The target was a bacterial OmpA family protein, or possibly a single domain of one, and the binder was a nanobody. The structures and binding changes described here were predicted by computation, not observed in experiments.

Target sequence: MAIKVQGYPGSRVVIDGHTDSVGSKEYNQELSVNRAKAVRDYFLTIENLINFQIEIHGYGESQPIAPNETEEGREKNRRVEIIIVP

Starting nanobody: QVQLVESGGGLVQAGGSLTLSCVASGRTFSTYDMGWFRQAPGKEREFVAAIIWFSNLTNYADSVKGRFTISRDDAKNTVYLQMNSLKPEETAVYYCAALSFFGSPFLPESYDYWGQGTQVTVSS

Folding the sequences together gives this model.
């Protein structure tokens, strides 16, 4: 699924990876970083990000946005967020 | 769409080794995280190992750590499971599965595509 990045030249782009709570915290930290990097690299194949300052973070399971006790909540927590900071 | 075909199963004595292969066909093998699961008779399908396409990050069920190794060869669209020091309780049908981006590597319901399975029988 394509992710669309919109912003101004010179903006800072922050790509944050997140997981649900299944698996160890240590593995999920590494997984979240890998997924954020994969999103960045995917955009480099379909978008030109030359005018952006790009930061990559992985938060593992530490920042849920929904309950990890249900599959619906876990699915929402499994995400990569892209934030444009002017 | 991805089609997965496992091979390499069979009968082996306890303590023995087998290598399972999973050949993928379809568009985008190199962008799928891949996993191996197994299902013994009367039991639920359980996680064995996963490999993340981007970095080849691996994870294993505690019961197989140190004895099983997952690997992939993107040029051949193939994922392998090397199984050493096999135990009789590891008798099961082994399934290869493909996970689209963002799914949980540990949960079978997160996997979009499954192979038909290959039987591994470990005799005591």
């Amino acid at each position: 699924m394509a992710i669309k990045v919109q912003g101004y030249p010179g903006s800072r782009v922050v790509i944050d990876g997140h997981t649900d709570s299944v698996g160890s915290k240590e593995y999920n930290q590494e997984l979240s970083v890998n997924r954020a990097k994969a999103v960045r690299d995917y955009f480099l194949t379909i978008e030109n990000l030359i005018n952006f300052q790009i930061e990559i973070h992985g938060y593992g399971e530490s920042q849920p946005i929904a309950p990890n006790e249900t599959e619906e909540g876990r699915e929402k927590n499994r995400r990569v967020e892209i934030i444009i900071v002017p | 769409q991805v089609q997965l075909v496992e091979s390499g199963g069979g009968l082996v004595q306890a303590g023995g080794s087998l290598t399972l292969s999973c050949v993928a066909s379809g568009r985008t093998f190199s962008t799928y995280d891949m996993g191996w699961f197994r299902q013994a008779p009367g039991k639920e399908r359980e996680f064995v190992a996963a490999i993340i396409w981007f970095s080849n990050l691996t994870n294993y069920a505690d019961s197989v750590k140190g004895r099983f190794t997952i690997s992939r060869d993107d040029a051949k669209n193939t994922v392998y499971l090397q199984m050493n020091s096999l135990k009789p309780e590891e008798t099961a049908v082994y399934y290869c599965a493909a996970l689209s981006f963002f799914g949980s590597p540990f949960l079978p319901e997160s996997y979009d595509y499954w192979g038909q399975g290959t039987q591994v029988t470990v005799s005591s």

Residues are numbered sequentially along each chain, not by an antibody scheme. The site covered a helical surface of the target from Tyr27 to Asp41, an adjoining loop carrying Val22 and Gly23, and a patch comprising Glu71 and Arg78 to Val80. The nanobody met it mainly through its CDR2 and CDR3 loops. Each step was built on, and compared with, the best design so far, called the parent.

## Step 1: Positions 54 and 110

In the nanobody, Phe54 to Trp was paired with Ser110 to Tyr. Phe54, in CDR2, had rested on the target's Lys37, Ala38 and Asp41, while Ser110, in CDR3, grazed its Arg78. Computed binding went down sharply. No reliable pose emerged, so crowding by either larger ring was only a possibility.

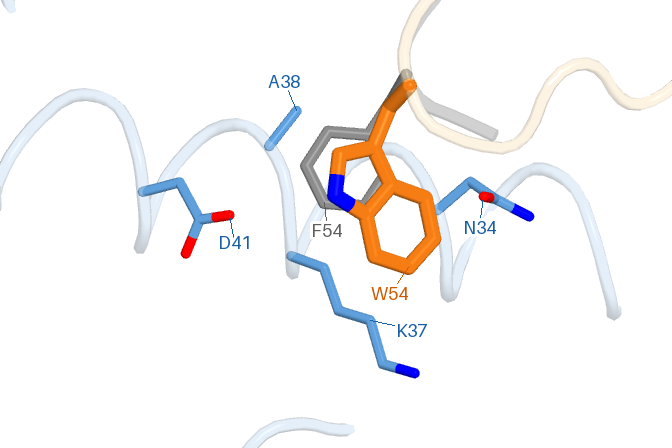
Phe54 to Trp, overlaid on the parent's pose near target Lys37, Ala38 and Asp41, with the old side chain gray, the new one orange and target residues blue. These views use one predicted model apiece and draw its polar contacts as dashes; only those that persist from model to model count as bonds in the text.

## Step 2: Positions 54 and 103

Phe54 to Ser came with Gly103 to Gln in CDR3, where the glycine backbone had hydrogen-bonded to target Arg35. The variant was predicted to bind much worse and could not be placed with confidence. Serine gave up the ring's packing surface, and glutamine may have strained a backbone shape that suited glycine.

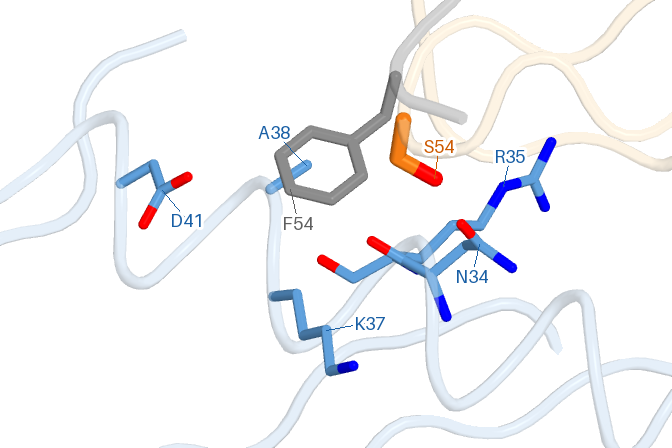
Phe54 to Ser, overlaid on the parent's pose beside target Asn34, Lys37, Ala38 and Asp41.

## Step 3: Position 110

Ser110 to Asp changed only the residue that brushed target Arg78. This was predicted to weaken binding. The aspartate formed a salt bridge with Arg78 but also sat near the target's Glu71, and repulsion between the acids may have outweighed the gain.

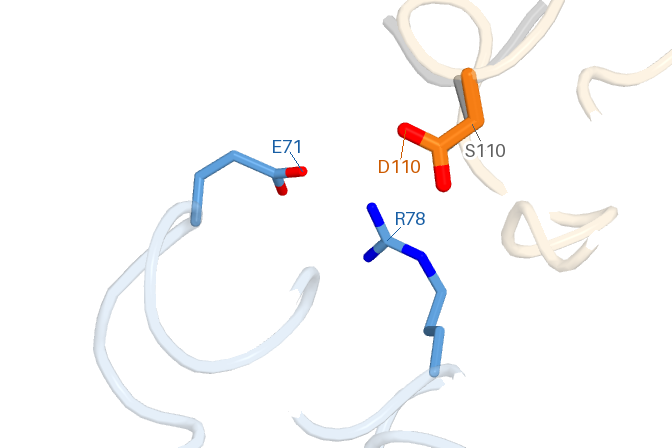
Ser110 to Asp with target Glu71 and Arg78.

## Step 4: Positions 58 and 59

Thr58 to Trp and Asn59 to Tyr altered CDR2 beside target Tyr27, which Asn59 had packed against and Thr58 had only skimmed. The pair was expected to reduce affinity greatly. The extra bulk may not have fitted, though there was no dependable pose to show it.

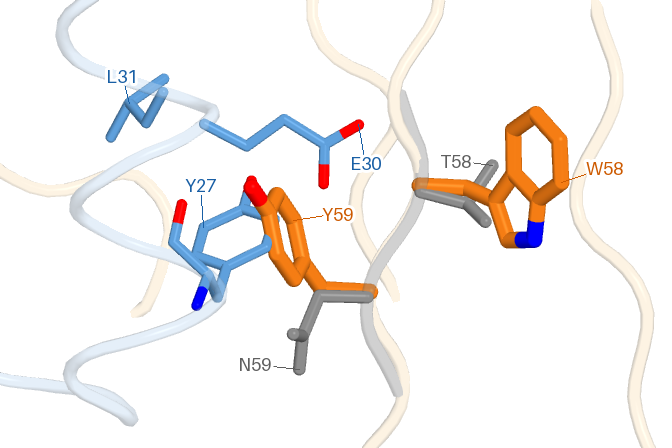
Thr58 to Trp and Asn59 to Tyr, overlaid on the parent's pose near target Tyr27, Glu30 and Leu31.

## Step 5: Positions 52 and 54

Ile52 to Leu accompanied Phe54 to Leu. Ile52 had lain against target Leu31, and Phe54 against Lys37, Ala38 and Asp41. Computed binding went up, and this design became the parent.

Leu52 kept Leu31 and added Asn34. Leu54 also reached Asn34, holding Lys37 and Ala38 while leaving Asp41. The leucines may have fitted more closely around Asn34, but their contributions could not be separated.

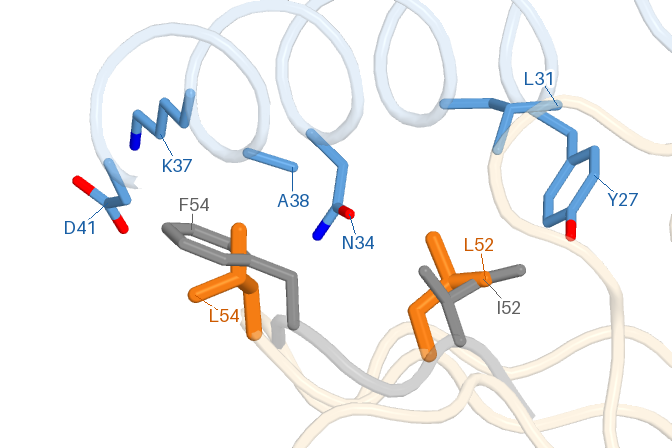
Ile52 to Leu and Phe54 to Leu against target Leu31, Asn34, Lys37 and Ala38.

## Step 6: Positions 58 and 99

Thr58 to Ile was combined with Leu99 to Ile in CDR3. The old residues had made only glancing contact with target Tyr27 and Arg35, respectively. The variant was predicted to bind far worse, with an uncertain pose. Such marginal contacts did not explain the loss.

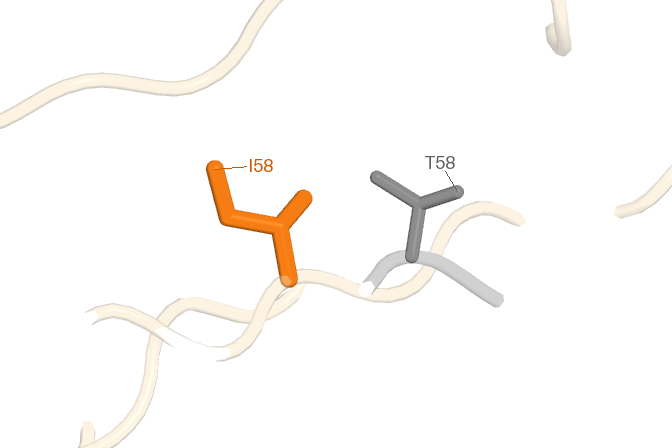
Thr58 to Ile, with no target residue near enough to draw.

## Step 7: Positions 54 and 101

Leu54 to Arg and Phe101 to Arg replaced residues that had packed on the target helix, Leu54 at Asn34, Lys37 and Ala38, and Phe101 at Ala38 and Val39. Computed binding went down steeply, leaving no trustworthy pose. Positive charges probably suited this partly nonpolar surface poorly, with the target's Arg35 and Lys37 nearby.

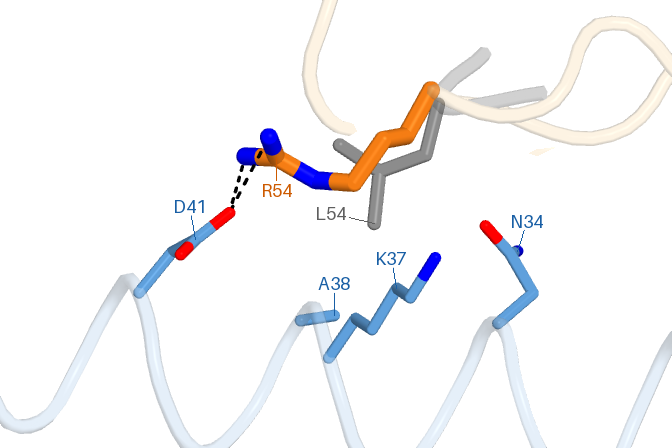
Leu54 to Arg beside target Asn34, Lys37, Ala38 and Asp41.

## Step 8: Positions 52 and 104

Leu52 to His was made with Ser104 to Glu. Leu52 had touched target Leu31 and Asn34, and Ser104, in CDR3, had lain against Arg78. The swaps were expected to hurt badly, and the pose was unresolved. An acid near Arg78 might seem complementary, but either new side chain may have been an awkward shape for its space.

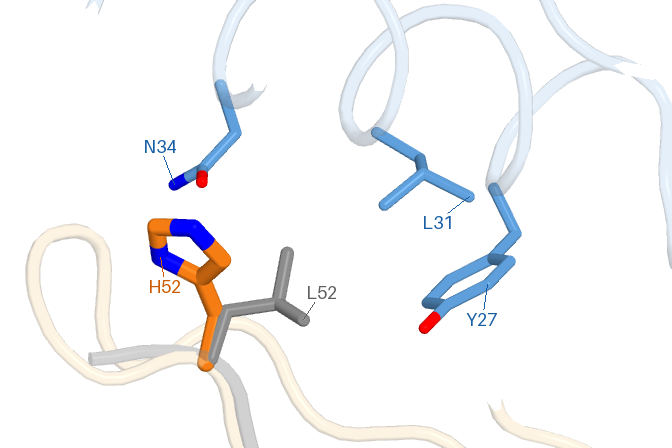
Leu52 to His, overlaid on the parent's pose near target Tyr27, Leu31 and Asn34.

## Step 9: Positions 57 and 101

Leu57 to Lys in CDR2 joined Phe101 to Asp. Leu57 had contacted target Tyr27 and Glu30, and Phe101 had covered Ala38 and Val39. The combination was predicted to weaken binding severely. No convincing pose was found, but trading hydrophobic packing for charges that are costly to bury was a plausible cause.

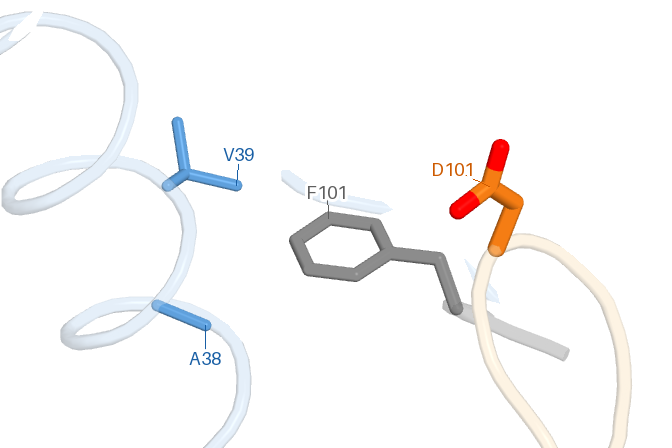
Phe101 to Asp, overlaid on the parent's pose at target Ala38 and Val39.

## Step 10: Positions 54 and 103

Leu54 to Ser and Gly103 to Ile changed the residue on target Asn34, Lys37 and Ala38 and the one whose backbone bonded to Arg35. The design was predicted to bind much worse and lacked a credible pose. As in step 2, reduced packing, the loss of glycine or both could have been responsible.

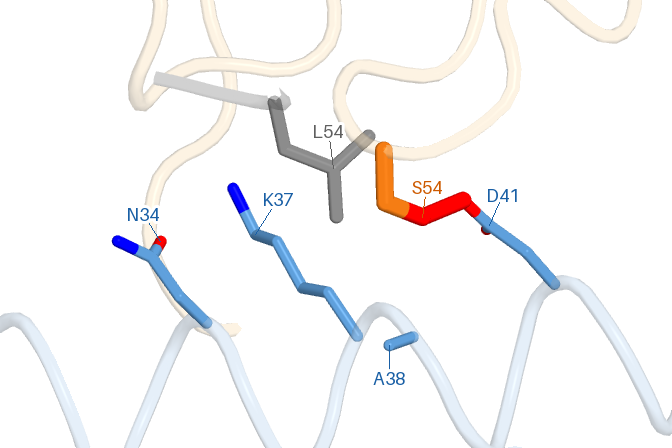
Leu54 to Ser near target Asn34, Lys37, Ala38 and Asp41.

## Step 11: Position 102

Phe102 to Leu shrank a CDR3 residue that had packed against target Arg35, Val39 and Val80. This lone swap was predicted to strengthen binding and was carried forward.

Leu102 lay against Arg35 and Arg79, while the neighboring Phe101 lost touch with target Ala38. The smaller side chain may have settled more easily along the arginines' hydrocarbon stems, although the contacts did not clearly account for the gain.

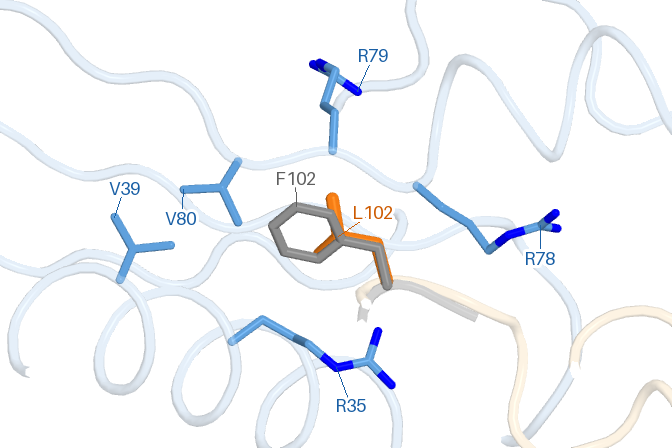
Phe102 to Leu among target Arg35, Val39, Arg78, Arg79 and Val80.

## Step 12: Positions 104 and 110

Ser104 to Val and Ser110 to Thr both concerned target Arg78, which Ser104 had packed on and Ser110 had just reached. Together they were expected to reduce affinity markedly. Branching close to the backbone may have distorted CDR3, but the pose was too uncertain to tell.

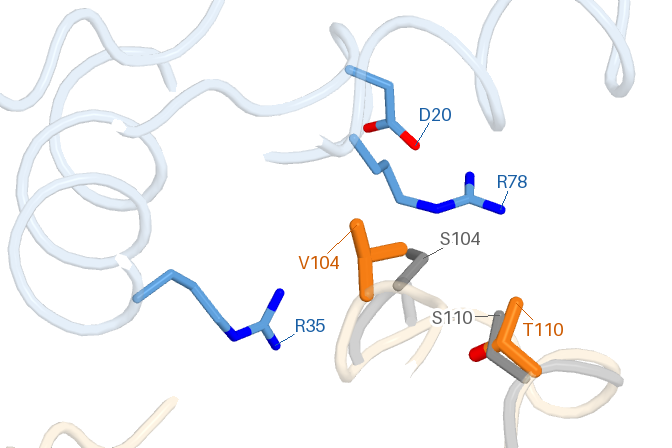
Ser104 to Val and Ser110 to Thr, overlaid on the parent's pose near target Asp20, Arg35 and Arg78.

## Step 13: Positions 55 and 102

Ser55 to Tyr in CDR2 was paired with Leu102 to Trp. Ser55 had hydrogen-bonded to target Asn34, and Leu102 had rested on Arg35 and Arg79. Computed binding went down a long way, with no reliable placement. Tyrosine could have broken the bonding to Asn34, or tryptophan could have overfilled its space.

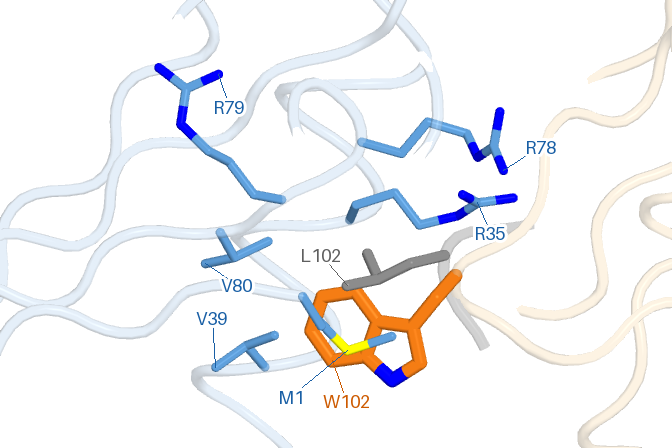
Leu102 to Trp near target Arg35, Val39, Arg79 and Val80.

## Step 14: Positions 57 and 103

Leu57 to Val shortened the side chain on target Tyr27 and Glu30, while Gly103 to Glu altered the residue bonded to Arg35. The pair was expected to hurt substantially, and no firm pose resulted. Glutamine, isoleucine and glutamate at 103 had each accompanied a large predicted loss, suggesting a need for glycine, though none was tested alone.

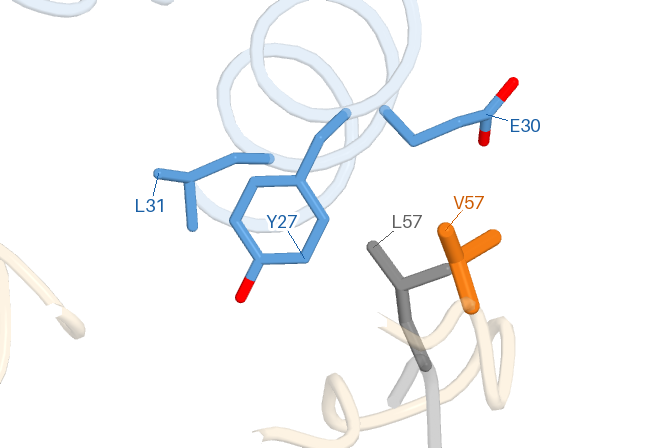
Leu57 to Val beside target Tyr27, Glu30 and Leu31.

## Step 15: Position 54

Leu54 to Lys replaced a residue that, in this parent, packed on target Lys37 and Ala38. The variant was predicted to bind worse. Lysine made a salt bridge with the target's Asp41 but came close to its Arg40. That repulsion and the lost packing probably cost more than the bridge supplied.

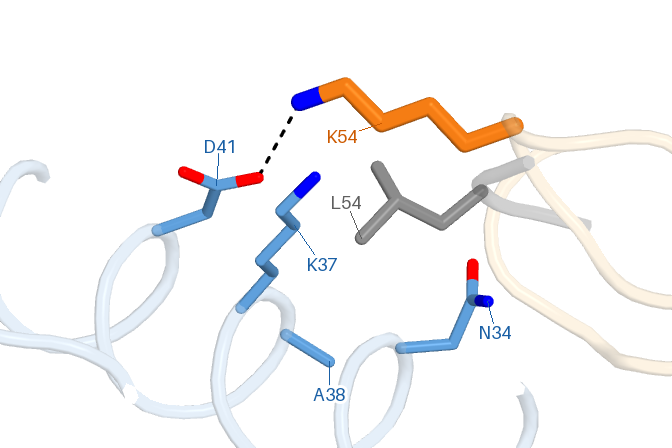
Leu54 to Lys with target Asn34, Lys37, Ala38 and Asp41.

## Step 16: Positions 52 and 109

Leu52 to Asp came with Glu109 to Lys in CDR3. Leu52 had touched target Leu31 and Asn34. Glu109 had no steady contact, though it had been near target Glu71 in the starting design. The swaps were expected to enhance affinity, and both passed into the parent.

Asp52 packed against Asn34 and hydrogen-bonded to it, while the nanobody's Leu57 regained contact with Leu31. Lys109 packed on Glu71. The new hydrogen bond, a more compatible charge near Glu71 or both may have helped.

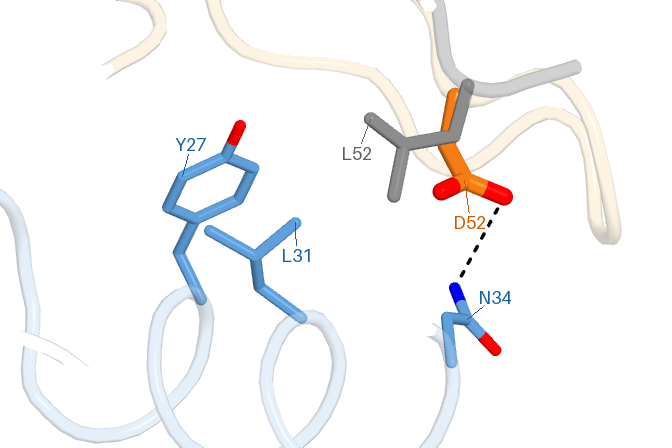
Leu52 to Asp near target Tyr27, Leu31 and Asn34.

## Step 17: Positions 53 and 54

Trp53 to Asn and Leu54 to Ile changed adjacent CDR2 residues. Trp53 had grazed target Ala38, and Leu54 had packed on Asn34, Lys37 and Ala38. Computed binding went up, and both swaps were kept.

Ile54 retained leucine's partners, Asn53 made no lasting contact, and the nanobody's Pro105 lost its packing on target Tyr27 and Leu31. These contacts left the improvement unexplained.

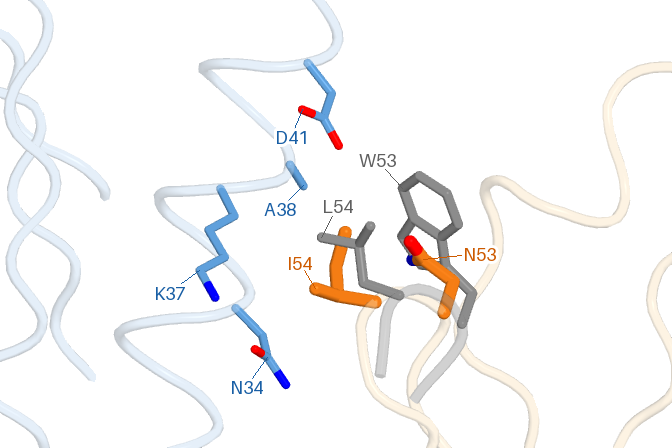
Trp53 to Asn and Leu54 to Ile beside target Asn34, Lys37, Ala38 and Asp41.

## What the predictions favored

The best design came from step 17 and differed from the start by Asp52, Asn53, Ile54, Leu102 and Lys109. It was predicted to bind far better than the start, with a confidently modelled interface.

Final nanobody: QVQLVESGGGLVQAGGSLTLSCVASGRTFSTYDMGWFRQAPGKEREFVAAIDNISNLTNYADSVKGRFTISRDDAKNTVYLQMNSLKPEETAVYYCAALSFLGSPFLPKSYDYWGQGTQVTVSS

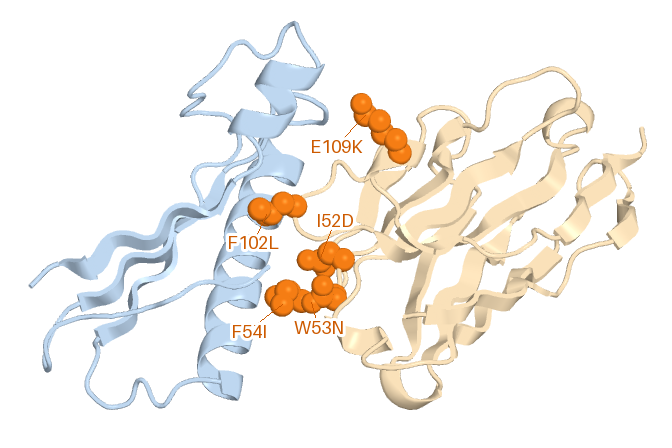
The final complex, with the target pale blue, the nanobody pale orange and the side chains changed from the start shown as orange spheres.

Along the target's helix, the predictions favored hydrogen-bonding partners for Asn34, supplied by the nanobody's Asp52 and Ser55, flanked by hydrophobic side chains. Leucine or isoleucine at 54 covered Lys37 and Ala38, Leu57 covered Tyr27, Glu30 and Leu31, and Asn59 added packing on Tyr27.

In CDR3, they favored leucine over phenylalanine at 102, against target Arg35 and Arg79. The best design also kept Phe101 on Val39, Phe106 on Val22, Gly23 and Tyr27, and a small Ser104 on Arg78. The backbones of Leu102 and Gly103 bonded to Arg78 and Arg35, and Lys109 offered a positive charge beside Glu71.

The clearest things to avoid were lysine at 54 and aspartate at 110, each of which gained a salt bridge next to a like charge and lowered computed binding. Replacing Gly103 or Ser104, putting charge at 57 or 101, and adding large rings at 54, 55, 58, 59, 102 or 110 were also disfavored, though only as parts of paired swaps.